Engineer: The target is a DUF3828 domain-containing protein from Microseira wollei, possibly just one domain of it.

Target sequence: MSAWFTAQFSQFTNNSTTQKNQQPPLTPKQVITGYYQSATSNPEADLSFRSDAFKNYWKQKEQGNNKEEFFKNFQKVDVYSFQTLKESSTKAKLKVWLRYLTKKNKTTCESQIMELSFDQSQGQWLIDKVSDVKYNLDCRK

Starting minibinder: SESLYLLELGDDAVFNLSIIYDEETDSYTVKIDNEEVVVPNYSVEDITVDGLTLRVEVDDGEVSPEKVN

In silico complex, binder last:
């Protein structure tokens, strides 16, 4: 079930409570999962998971490889483990373990730190930063 | 065999990263964009990419590049 297919525009009539919906926003883990699920299937949707600062970071590397070209090497990217390091109502910091499946059915794994901020105006968590990446893990976290 | 990654160094830089293991020498050829360095297991080597000095540590096969400057 793809969360990015549910982007919807709802307007409510006046007389009701202002409960637009009672669904909570996606959690930091759900945002990270959606981001990597979209990486190989719908690259345009992954832009909605990133803060403006994180988007601008990628534009500075316009002459280098872009994310879309890199992800064409892979069938699938899975988040197979999380560890929440810090979380508040506005900030989240997690260690994340990723498994990449190449188009030749080879797996490679990495871990990284991801930081997110809750954007009050959009009502959702956005990815701010990736750091502390460990490459070439044996995929057994 | 070759493992491919995107190397992200905080807010500043993104590089292509590939890693190839050599069983006979227990060492890793680490390529970052157009530069490469051979790093024995349990060792650290420096590499300069686009004027940025990176220190590539290998600890029990886990590869950790980081900025030095």
């Amino acid at each position: 079930m793809s969360a990015w297919f549910t982007a919807q525009f709802s307007q409510f009539t006046n007389n009701s409570t202002t409960q637009k919906n009672q669904q909570p926003p996606l959690t930091p883990k759900q945002v990270i999962t959606g981001y990597y699920q979209s990486a190989t299937s719908n690259p345009e949707a992954d832009l909605s998971f990133r803060s403006d600062a994180f988007k601008n970071y990628w534009k500075q590397k316009e002459q280098g490889n872009n994310k879309e070209e890199f992800f064409k090497n892979f069938q699938k990217v899975d988040v197979y483990s999380f560890q929440t390091l810090k979380e508040s109502s506005t900030k989240a910091k997690l260690k994340v373990w990723l498994r990449y499946l190449t188009k030749k059915n080879k797996t490679t794994c990495e871990s990284q730190i991801m930081e997110l901020s809750f954007d009050q105006s959009q009502g959702q968590w956005l990815i701010d930063k990736v750091s502390d990446v460990k490459y070439n893990l044996d995929c057994r976290k | 065999s070759e493992s491919l990654y995107l190397l992200e160094l905080g807010d500043d830089a993104v590089f292509n990263l590939s890693i190839i293991y050599d069983e006979e020498t227990d060492s890793y050829t680490v390529k970052i964009d157009n530069e490469e360095v051979v790093v024995p297991n349990y060792s650290v080597e420096d590499i300069t990419v686009d004027g940025l000095t990176l220190r590539v540590e290998v600890d029990d096969g886990e590869v950790s590049p980081e900025k030095v400057n």

Where does the binder sit?

Analyst: Across target helices carrying Tyr57, Trp58, Lys61 and Phe70, strands carrying Lys106, Thr108, Glu110 and Val130, and a loop carrying Tyr135 and Asn136. Structures and outcomes alike are computed, not measured, with each effect resting on how a model scores the interface.

Engineer: What does Gly10→Arg + Val14→Met + Ile19→Gln + Glu62→Val do to the binder?

Analyst: Gly10's backbone hydrogen-bonds to the target's Tyr57, and Val14, in the same loop, lies against Tyr57, Trp58 and Lys61. Strand residues Ile19 and Glu62 meet the target's Asn136 and Leu137. The changes are predicted to weaken binding. The model cannot place this variant reliably, so the cause is unclear.

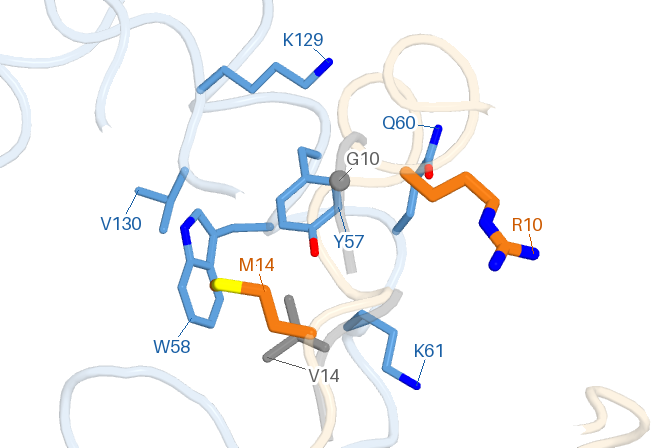
Val14→Met and Gly10→Arg overlaid on the earlier pose near the target's Tyr57, Trp58 and Lys61, with old side chains gray, new ones orange and target residues blue. The close-ups each come from a single predicted structure, whose polar contacts are dashed; some don't hold up in repeat predictions, and the text doesn't count them.

Engineer: And Glu8→Phe + Ala13→Pro, both in that loop?

Analyst: Glu8 touches the target's Val130, with a backbone hydrogen bond to Tyr135, while Ala13's backbone bonds to Tyr57. Computed binding goes up sharply, making this the working design. Phe8 keeps those contacts and adds Trp58, and Pro13 rests on Lys61. The binder's Asp12 now bonds to Tyr57 in place of residues 10 and 13. A ring probably suits this hydrophobic patch better than a carboxylate, and proline may stiffen the loop, but their shares can't be separated.

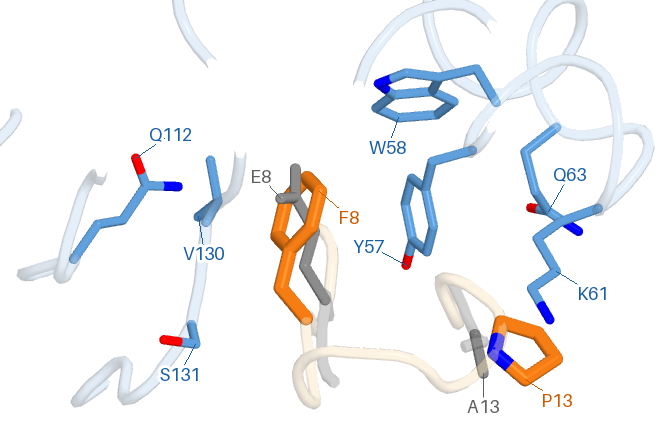
Glu8→Phe and Ala13→Pro beside the target's Trp58, Lys61 and Val130.

Engineer: What about Asp12→Gly + Gly61→Ala?

Analyst: Both are loop residues with backbone hydrogen bonds, Asp12 to the target's Tyr57 and Gly61 to its Asn136. The design is far inferior by the score, and its placement is uncertain. Position 61 may need a backbone shape that favors glycine, though that change isn't isolated.

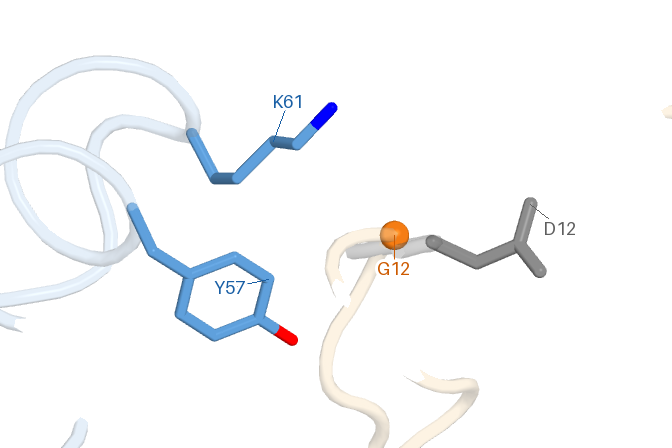
Asp12→Gly overlaid on the earlier pose, near the target's Tyr57 and Lys61.

Engineer: How does Ser1→Asn + Tyr5→Leu + Leu6→Ile + Phe8→Tyr fare?

Analyst: Ser1 hydrogen-bonds to the target's Lys106. In the first strand, Tyr5 covers the target's Thr108, Glu110 and Tyr135 and bonds to Asn136, while Leu6 meets Phe70. Leu6 and Phe8 both bond to Tyr135 through their backbones, with the Phe8 ring against Trp58 and Val130. This set is predicted to impair binding severely. No dependable pose emerges; perhaps too much close packing is reshaped at once.

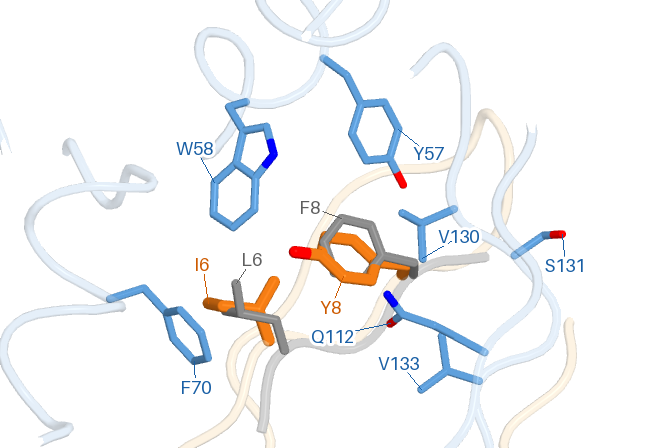
Phe8→Tyr and Leu6→Ile near the target's Trp58, Phe70 and Val130.

Engineer: Suppose the design has Tyr5→Phe + Val58→Ile.

Analyst: Tyr5 lies across the target's Thr108, Glu110 and Tyr135 and hydrogen-bonds to Asn136's backbone. The binder's Val58 is in a strand without lasting target contact. Computed binding goes down steeply. Phe5 keeps the packing and touches Asn136, but that bond is gone, as are those from the binder's Ser1 and Glu2 to Lys106. Ile58 stays off the target. The lost bonds could matter, or the larger residue 58 could disturb the binder's fold.

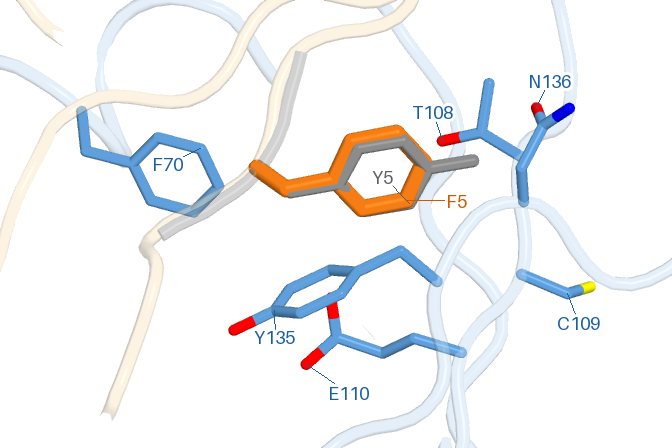
Tyr5→Phe beside the target's Thr108, Glu110, Tyr135 and Asn136.

Engineer: What happens with Leu7→Arg + Asp11→Glu + Leu17→Val + Ser64→Thr?

Analyst: Leu7 and Leu17 press on the target's Tyr135 from separate strands. Asp11 only grazes the target's Tyr57 and Lys129, and Ser64 its Lys134. The result is much inferior by the score, with no trustworthy pose. Charging one leucine position and shortening the other plausibly spoils the hydrophobic seat for Tyr135.

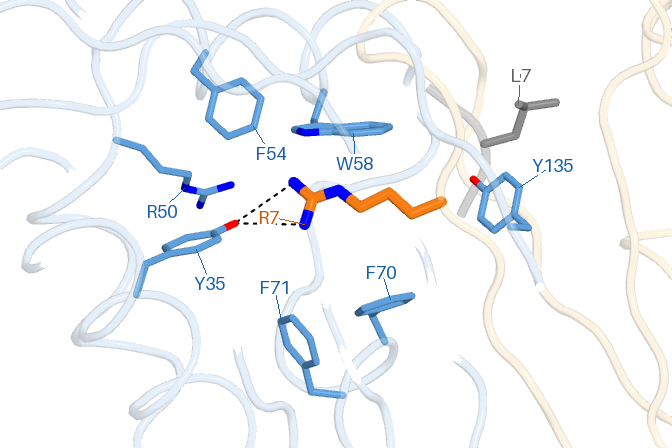
Leu7→Arg with the target's Trp58, Phe70 and Tyr135.

Engineer: And Tyr5→Leu + Leu7→Ile + Glu62→Ser + Val63→Asp?

Analyst: Tyr5, Leu7 and Val63 all touch the target's Tyr135, Val63 also pairing with it backbone to backbone. The binder's Glu62 meets the target's Leu137. These changes are predicted to weaken binding greatly. The model settles on no clear arrangement, but an aspartate against that aromatic ring is a reasonable suspect.

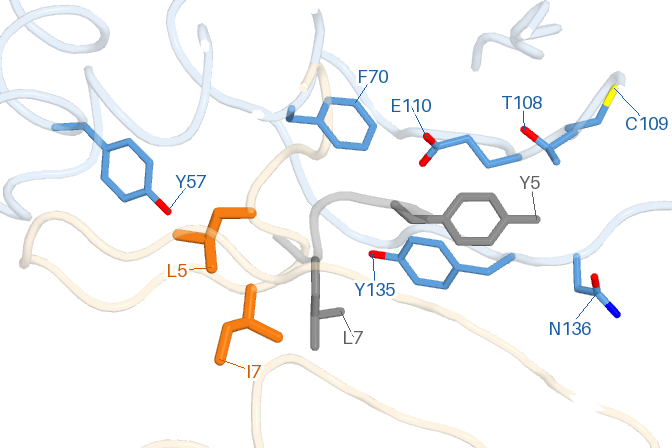
Tyr5→Leu and Leu7→Ile overlaid on the earlier pose, near the target's Thr108, Glu110 and Tyr135.

Engineer: What comes of Leu6→Phe + Leu7→Met + Pro13→Gly + Val14→Ile?

Analyst: Leu6 contacts the target's Phe70 and Tyr135, Leu7 its Tyr135, Pro13 its Lys61, and Val14 its Tyr57, Trp58 and Gln63. Computed binding goes down a long way. The binder docks differently: Phe6 meets the target's Gly64, Met7 its Asn66 and Phe70, and Ile14 moves over to Phe74, Tyr135 and their neighbors, while Gly13 makes little contact. Altering the strand while loosening the loop may undermine the original fit.

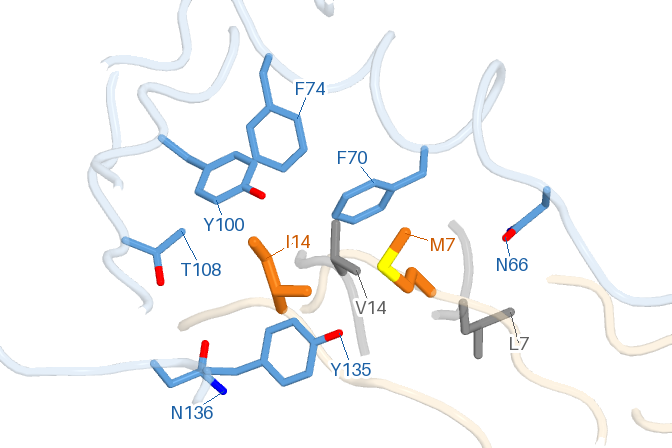
Val14→Ile and Leu7→Met near the target's Phe70, Phe74 and Tyr135, with the old binder overlaid on the new pose.

Engineer: How about Val14→Ile + Pro65→Val?

Analyst: Val14 sits against the target's Tyr57, Trp58 and Gln63, and Pro65, in the binder's last strand, against Tyr135. The pair is predicted to strengthen binding and becomes the working design. Ile14 keeps the aromatic contacts, reaches Lys67 and bonds backbone to backbone with Lys61. Val65 lets go of the target. Elsewhere, the binder's Leu6 gains Lys67, Pro13 gains Gln63, and Gly10 bonds to Tyr57 again. Isoleucine's extra carbon may seat the loop better, though Val65 could contribute indirectly.

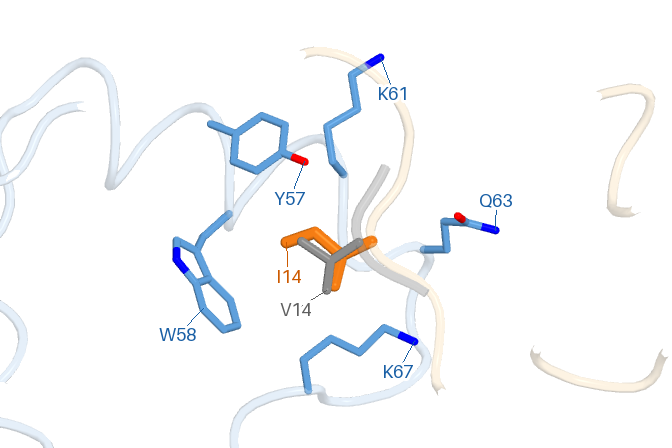
Val14→Ile among the target's Tyr57, Trp58, Lys61 and Lys67.

Engineer: From there, what does Leu6→Phe + Pro13→Ser do?

Analyst: Leu6 nestles among the target's Trp58, Lys67 and Phe70, and Pro13 touches its Gln63. They are predicted to impair binding heavily. Phe6 keeps leucine's contacts and adds Asn66, but Ser13 disengages, and the binder's Ile14 loses both Lys67 and the Lys61 bond. A crowding ring or a floppier loop could be responsible.

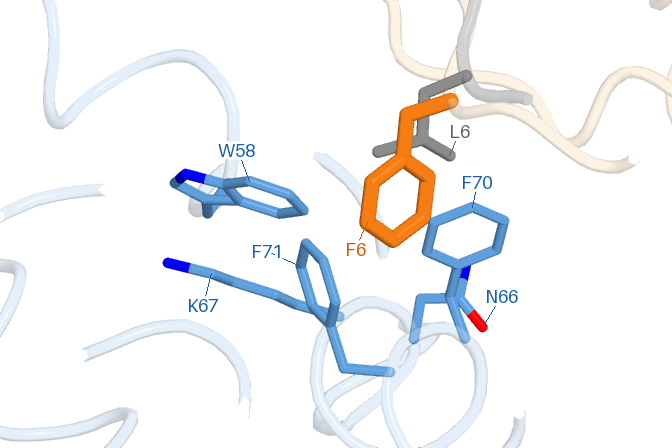
Leu6→Phe beside the target's Trp58, Asn66, Lys67 and Phe70.

Engineer: And Asp12→Gly + Val30→Ile?

Analyst: Asp12's backbone bonds to the target's Tyr57, while Val30, in the third strand, has no regular target partner. Computed binding is about level, so the working design stays. The pose shifts: Gly12 bonds to the target's Asn66, the binder's Leu6 gains Asn73 and Phe74, and its first three residues lose Lys106. Ile30 remains uninvolved. Gains seem to offset losses, and glycine looks tolerable at 12.

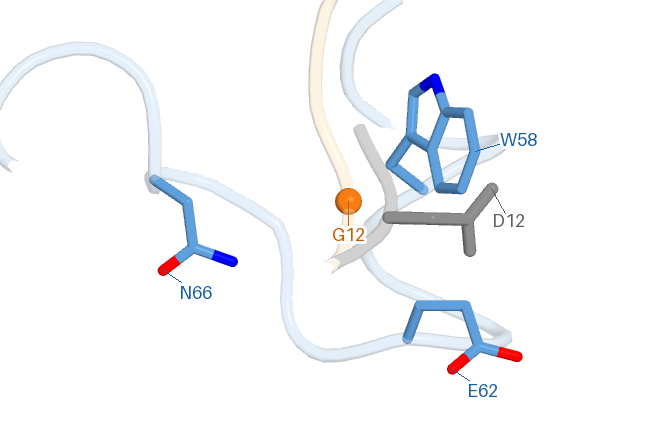
Asp12→Gly near the target's Trp58, Glu62 and Asn66, with the old binder overlaid on the new pose.

Engineer: What about Ser1→Val + Asp50→Asn?

Analyst: Ser1 hydrogen-bonds to the target's Lys106 through backbone and side chain, and loop residue Asp50 brushes its Gln63. This design is inferior by the score. Neither replacement holds the target. The binder's Glu2 and Ser3 also lose Lys106 and its Tyr5 loses Thr108, although Asn16 gains a bond to the target's Asn65. Without serine's hydroxyl, the tip of the chain may come loose.

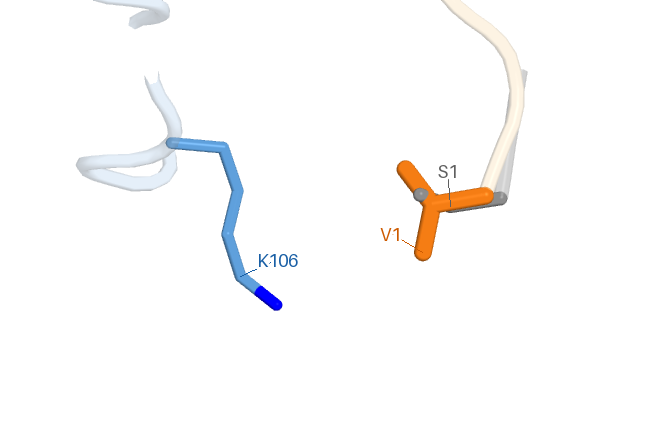
Ser1→Val beside the target's Lys106.

Engineer: How does Leu6→Phe + Phe8→Leu compare?

Analyst: Leu6 touches the target's Trp58, Lys67 and Phe70, while Phe8 spans its Tyr57, Trp58, Val130 and Val133. Computed binding goes down substantially. Both backbone bonds to Tyr135 survive and Phe6 keeps the same partners, but Leu8 misses Tyr57 and Val133, and the binder's Ile14 loses Lys67. Leucine probably underfills the patch, and a ring at 6 doesn't compensate.

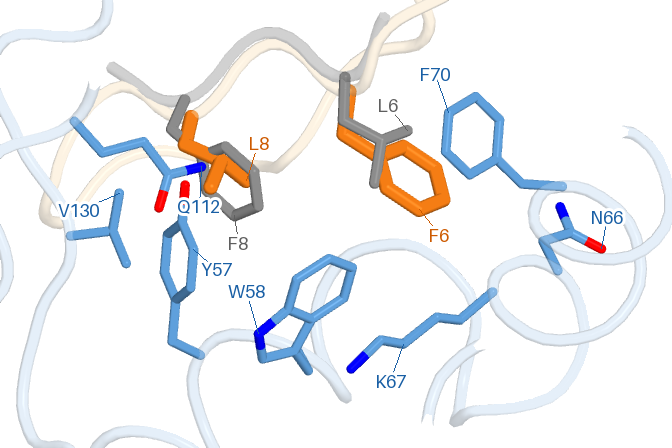
Phe8→Leu and Leu6→Phe near the target's Tyr57, Trp58, Phe70 and Val130.

Engineer: And Leu7→Met + Asn16→Leu?

Analyst: Leu7 rests on the target's Tyr135, and Asn16, in the second strand, skims its Asn65 and Lys67. The changes are predicted to weaken binding considerably. Met7 keeps Tyr135, and Leu16 and the binder's Leu4 reach Phe74. However, the binder's Leu6 loses Trp58, Lys67 and its Tyr135 bond. The new hydrophobic contacts may draw the first strand out of position.

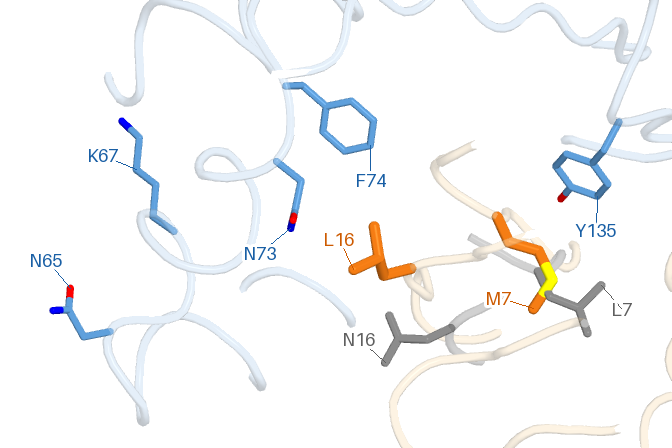
Asn16→Leu and Leu7→Met near the target's Asn65, Phe74 and Tyr135.

Engineer: What is the effect of Leu6→Tyr + Asp11→Phe + Asp12→Asn + Ile14→Leu?

Analyst: Leu6 and Ile14 share the target's Trp58 and Lys67, and bond to its Tyr135 and Lys61 respectively. Asp12 bonds to Tyr57, which Asp11 just skirts. The design is markedly inferior by the score. In a shifted pose, Phe11 meets the target's Phe54 and Tyr57, Asn12 its Tyr57 and Trp58, and Leu14 its Trp58 and Asn65. The Tyr135 and Lys61 bonds vanish, and the binder's Phe8 loses Tyr57 and Trp58. The new contacts apparently displace better ones.

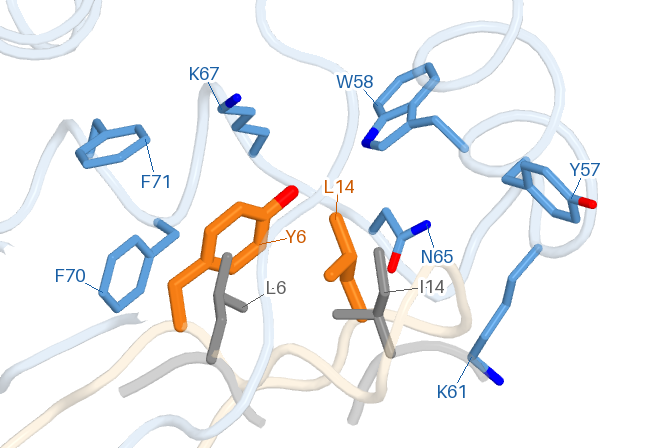
Leu6→Tyr and Ile14→Leu around the target's Trp58, Asn65, Lys67 and Phe70.

Engineer: What about Pro13→Glu + Ile14→Phe?

Analyst: Pro13 touches the target's Gln63, and Ile14 its Tyr57, Trp58, Lys67 and the Lys61 backbone. Computed binding goes down by a wide margin. Glu13 finds no partner. Phe14 lies against Tyr57, Trp58 and Lys61 without the backbone bond, and the binder's Gly10 and Asp12 lose theirs to Tyr57. Added bulk and the missing proline probably distort the loop.

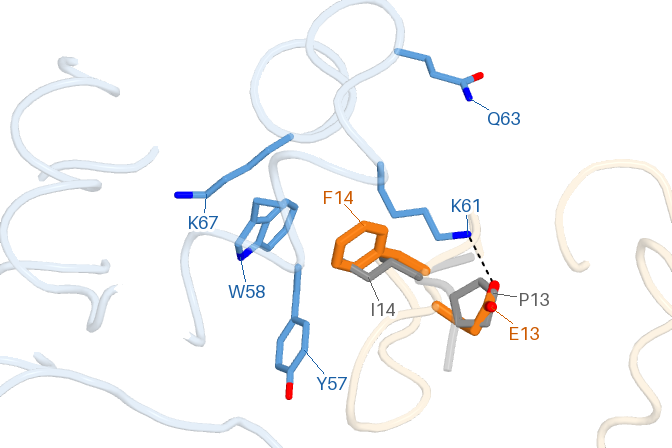
Ile14→Phe and Pro13→Glu near the target's Tyr57, Trp58, Lys61 and Gln63.

Engineer: How does Tyr5→Phe + Gly10→Ser + Asp12→Gly + Val44→Thr do?

Analyst: Tyr5 covers the target's Thr108, Glu110 and Tyr135 and bonds to Asn136. Gly10 and Asp12 bond to its Tyr57, and strand residue Val44 stays clear of the target. This combination is predicted to improve binding and is now the working design. Phe5 keeps the packing, Ser10 and Thr44 have no consistent contact, and Gly12 grazes Lys61. The binder's Asp11 gains a salt bridge to Lys61, while Leu6 and Ile14 exchange Lys67 for the target's Asn66 and Glu62 respectively. The salt bridge may explain the gain, though no single change can be credited. Tyr5's hydroxyl appears dispensable here, so the earlier drop with Phe5 may reflect Val58→Ile or the different loop.

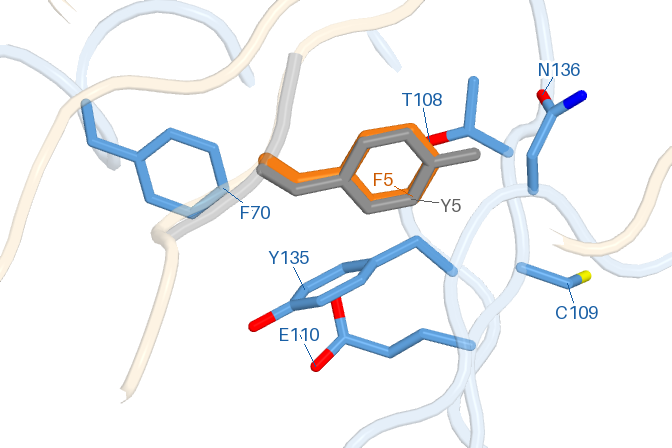
Tyr5→Phe against the target's Thr108, Glu110, Tyr135 and Asn136.

Engineer: And Glu2→Asn + Phe5→Glu?

Analyst: Glu2 now sits free of the target, while Phe5 lies over its Thr108, Glu110, Tyr135 and Asn136. The pair is predicted to impair binding greatly. Asn2 is also unengaged, and Glu5 gives up the ring's packing and puts a negative charge near Glu110, likely causing repulsion. The binder's Leu4, Leu6 and Phe8 each lose contact with part of the site too.

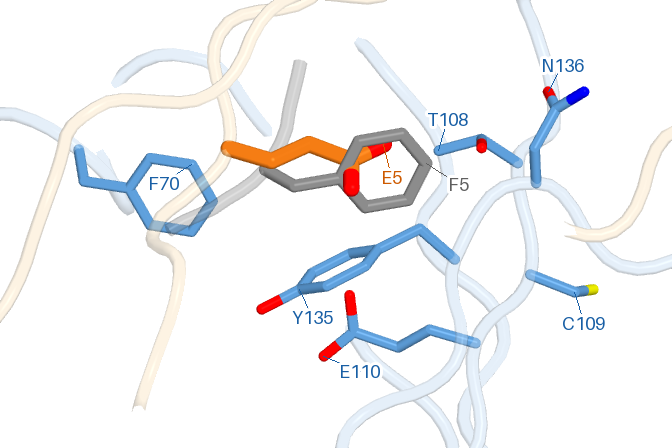
Phe5→Glu near the target's Thr108, Glu110 and Tyr135.

Engineer: Which design is best overall?

Analyst: The one carrying Tyr5→Phe + Glu8→Phe + Gly10→Ser + Asp12→Gly + Ala13→Pro + Val14→Ile + Val44→Thr + Pro65→Val. It is far superior to the start by the score, and its interface is confidently modelled.

Its sequence: SESLFLLFLSDGPIFNLSIIYDEETDSYTVKIDNEEVVVPNYSTEDITVDGLTLRVEVDDGEVSVEKVN

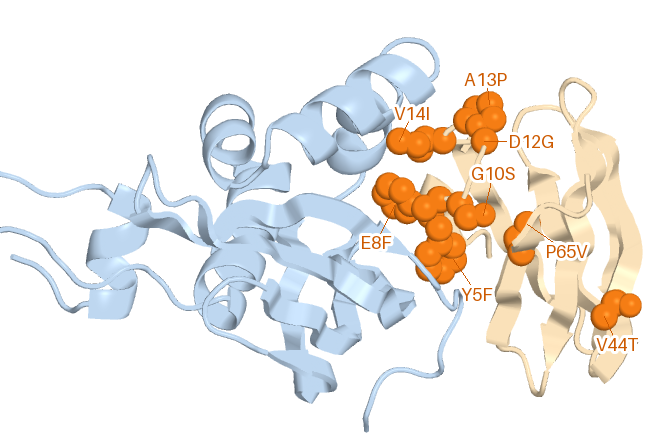
The whole final complex, with the target pale blue, the binder pale orange and side chains that differ from the start as orange spheres.

Engineer: So what does this target want from a binder?

Analyst: The predictions favor surrounding the target's Tyr135 with the binder's Leu7, Leu17, Val63 and an aromatic ring at 5, held by backbone bonds from positions 6, 8 and 63. They favor Phe8 against the target's Tyr57, Trp58, Val130 and Val133, and Leu6 against its Phe70. In the binder's loop, they favor Pro13, Ile14 against Tyr57 and Trp58, and an acid at 11 facing Lys61, with Gly61 kept beside the target's Asn136.

They disfavor an acid facing the target's Glu110, charges at binder positions 7 or 63, rings at 6 or 14, a smaller side chain at 8, and losing Pro13. Since the changes come in groups, these are inferred preferences, and real binding remains unknown.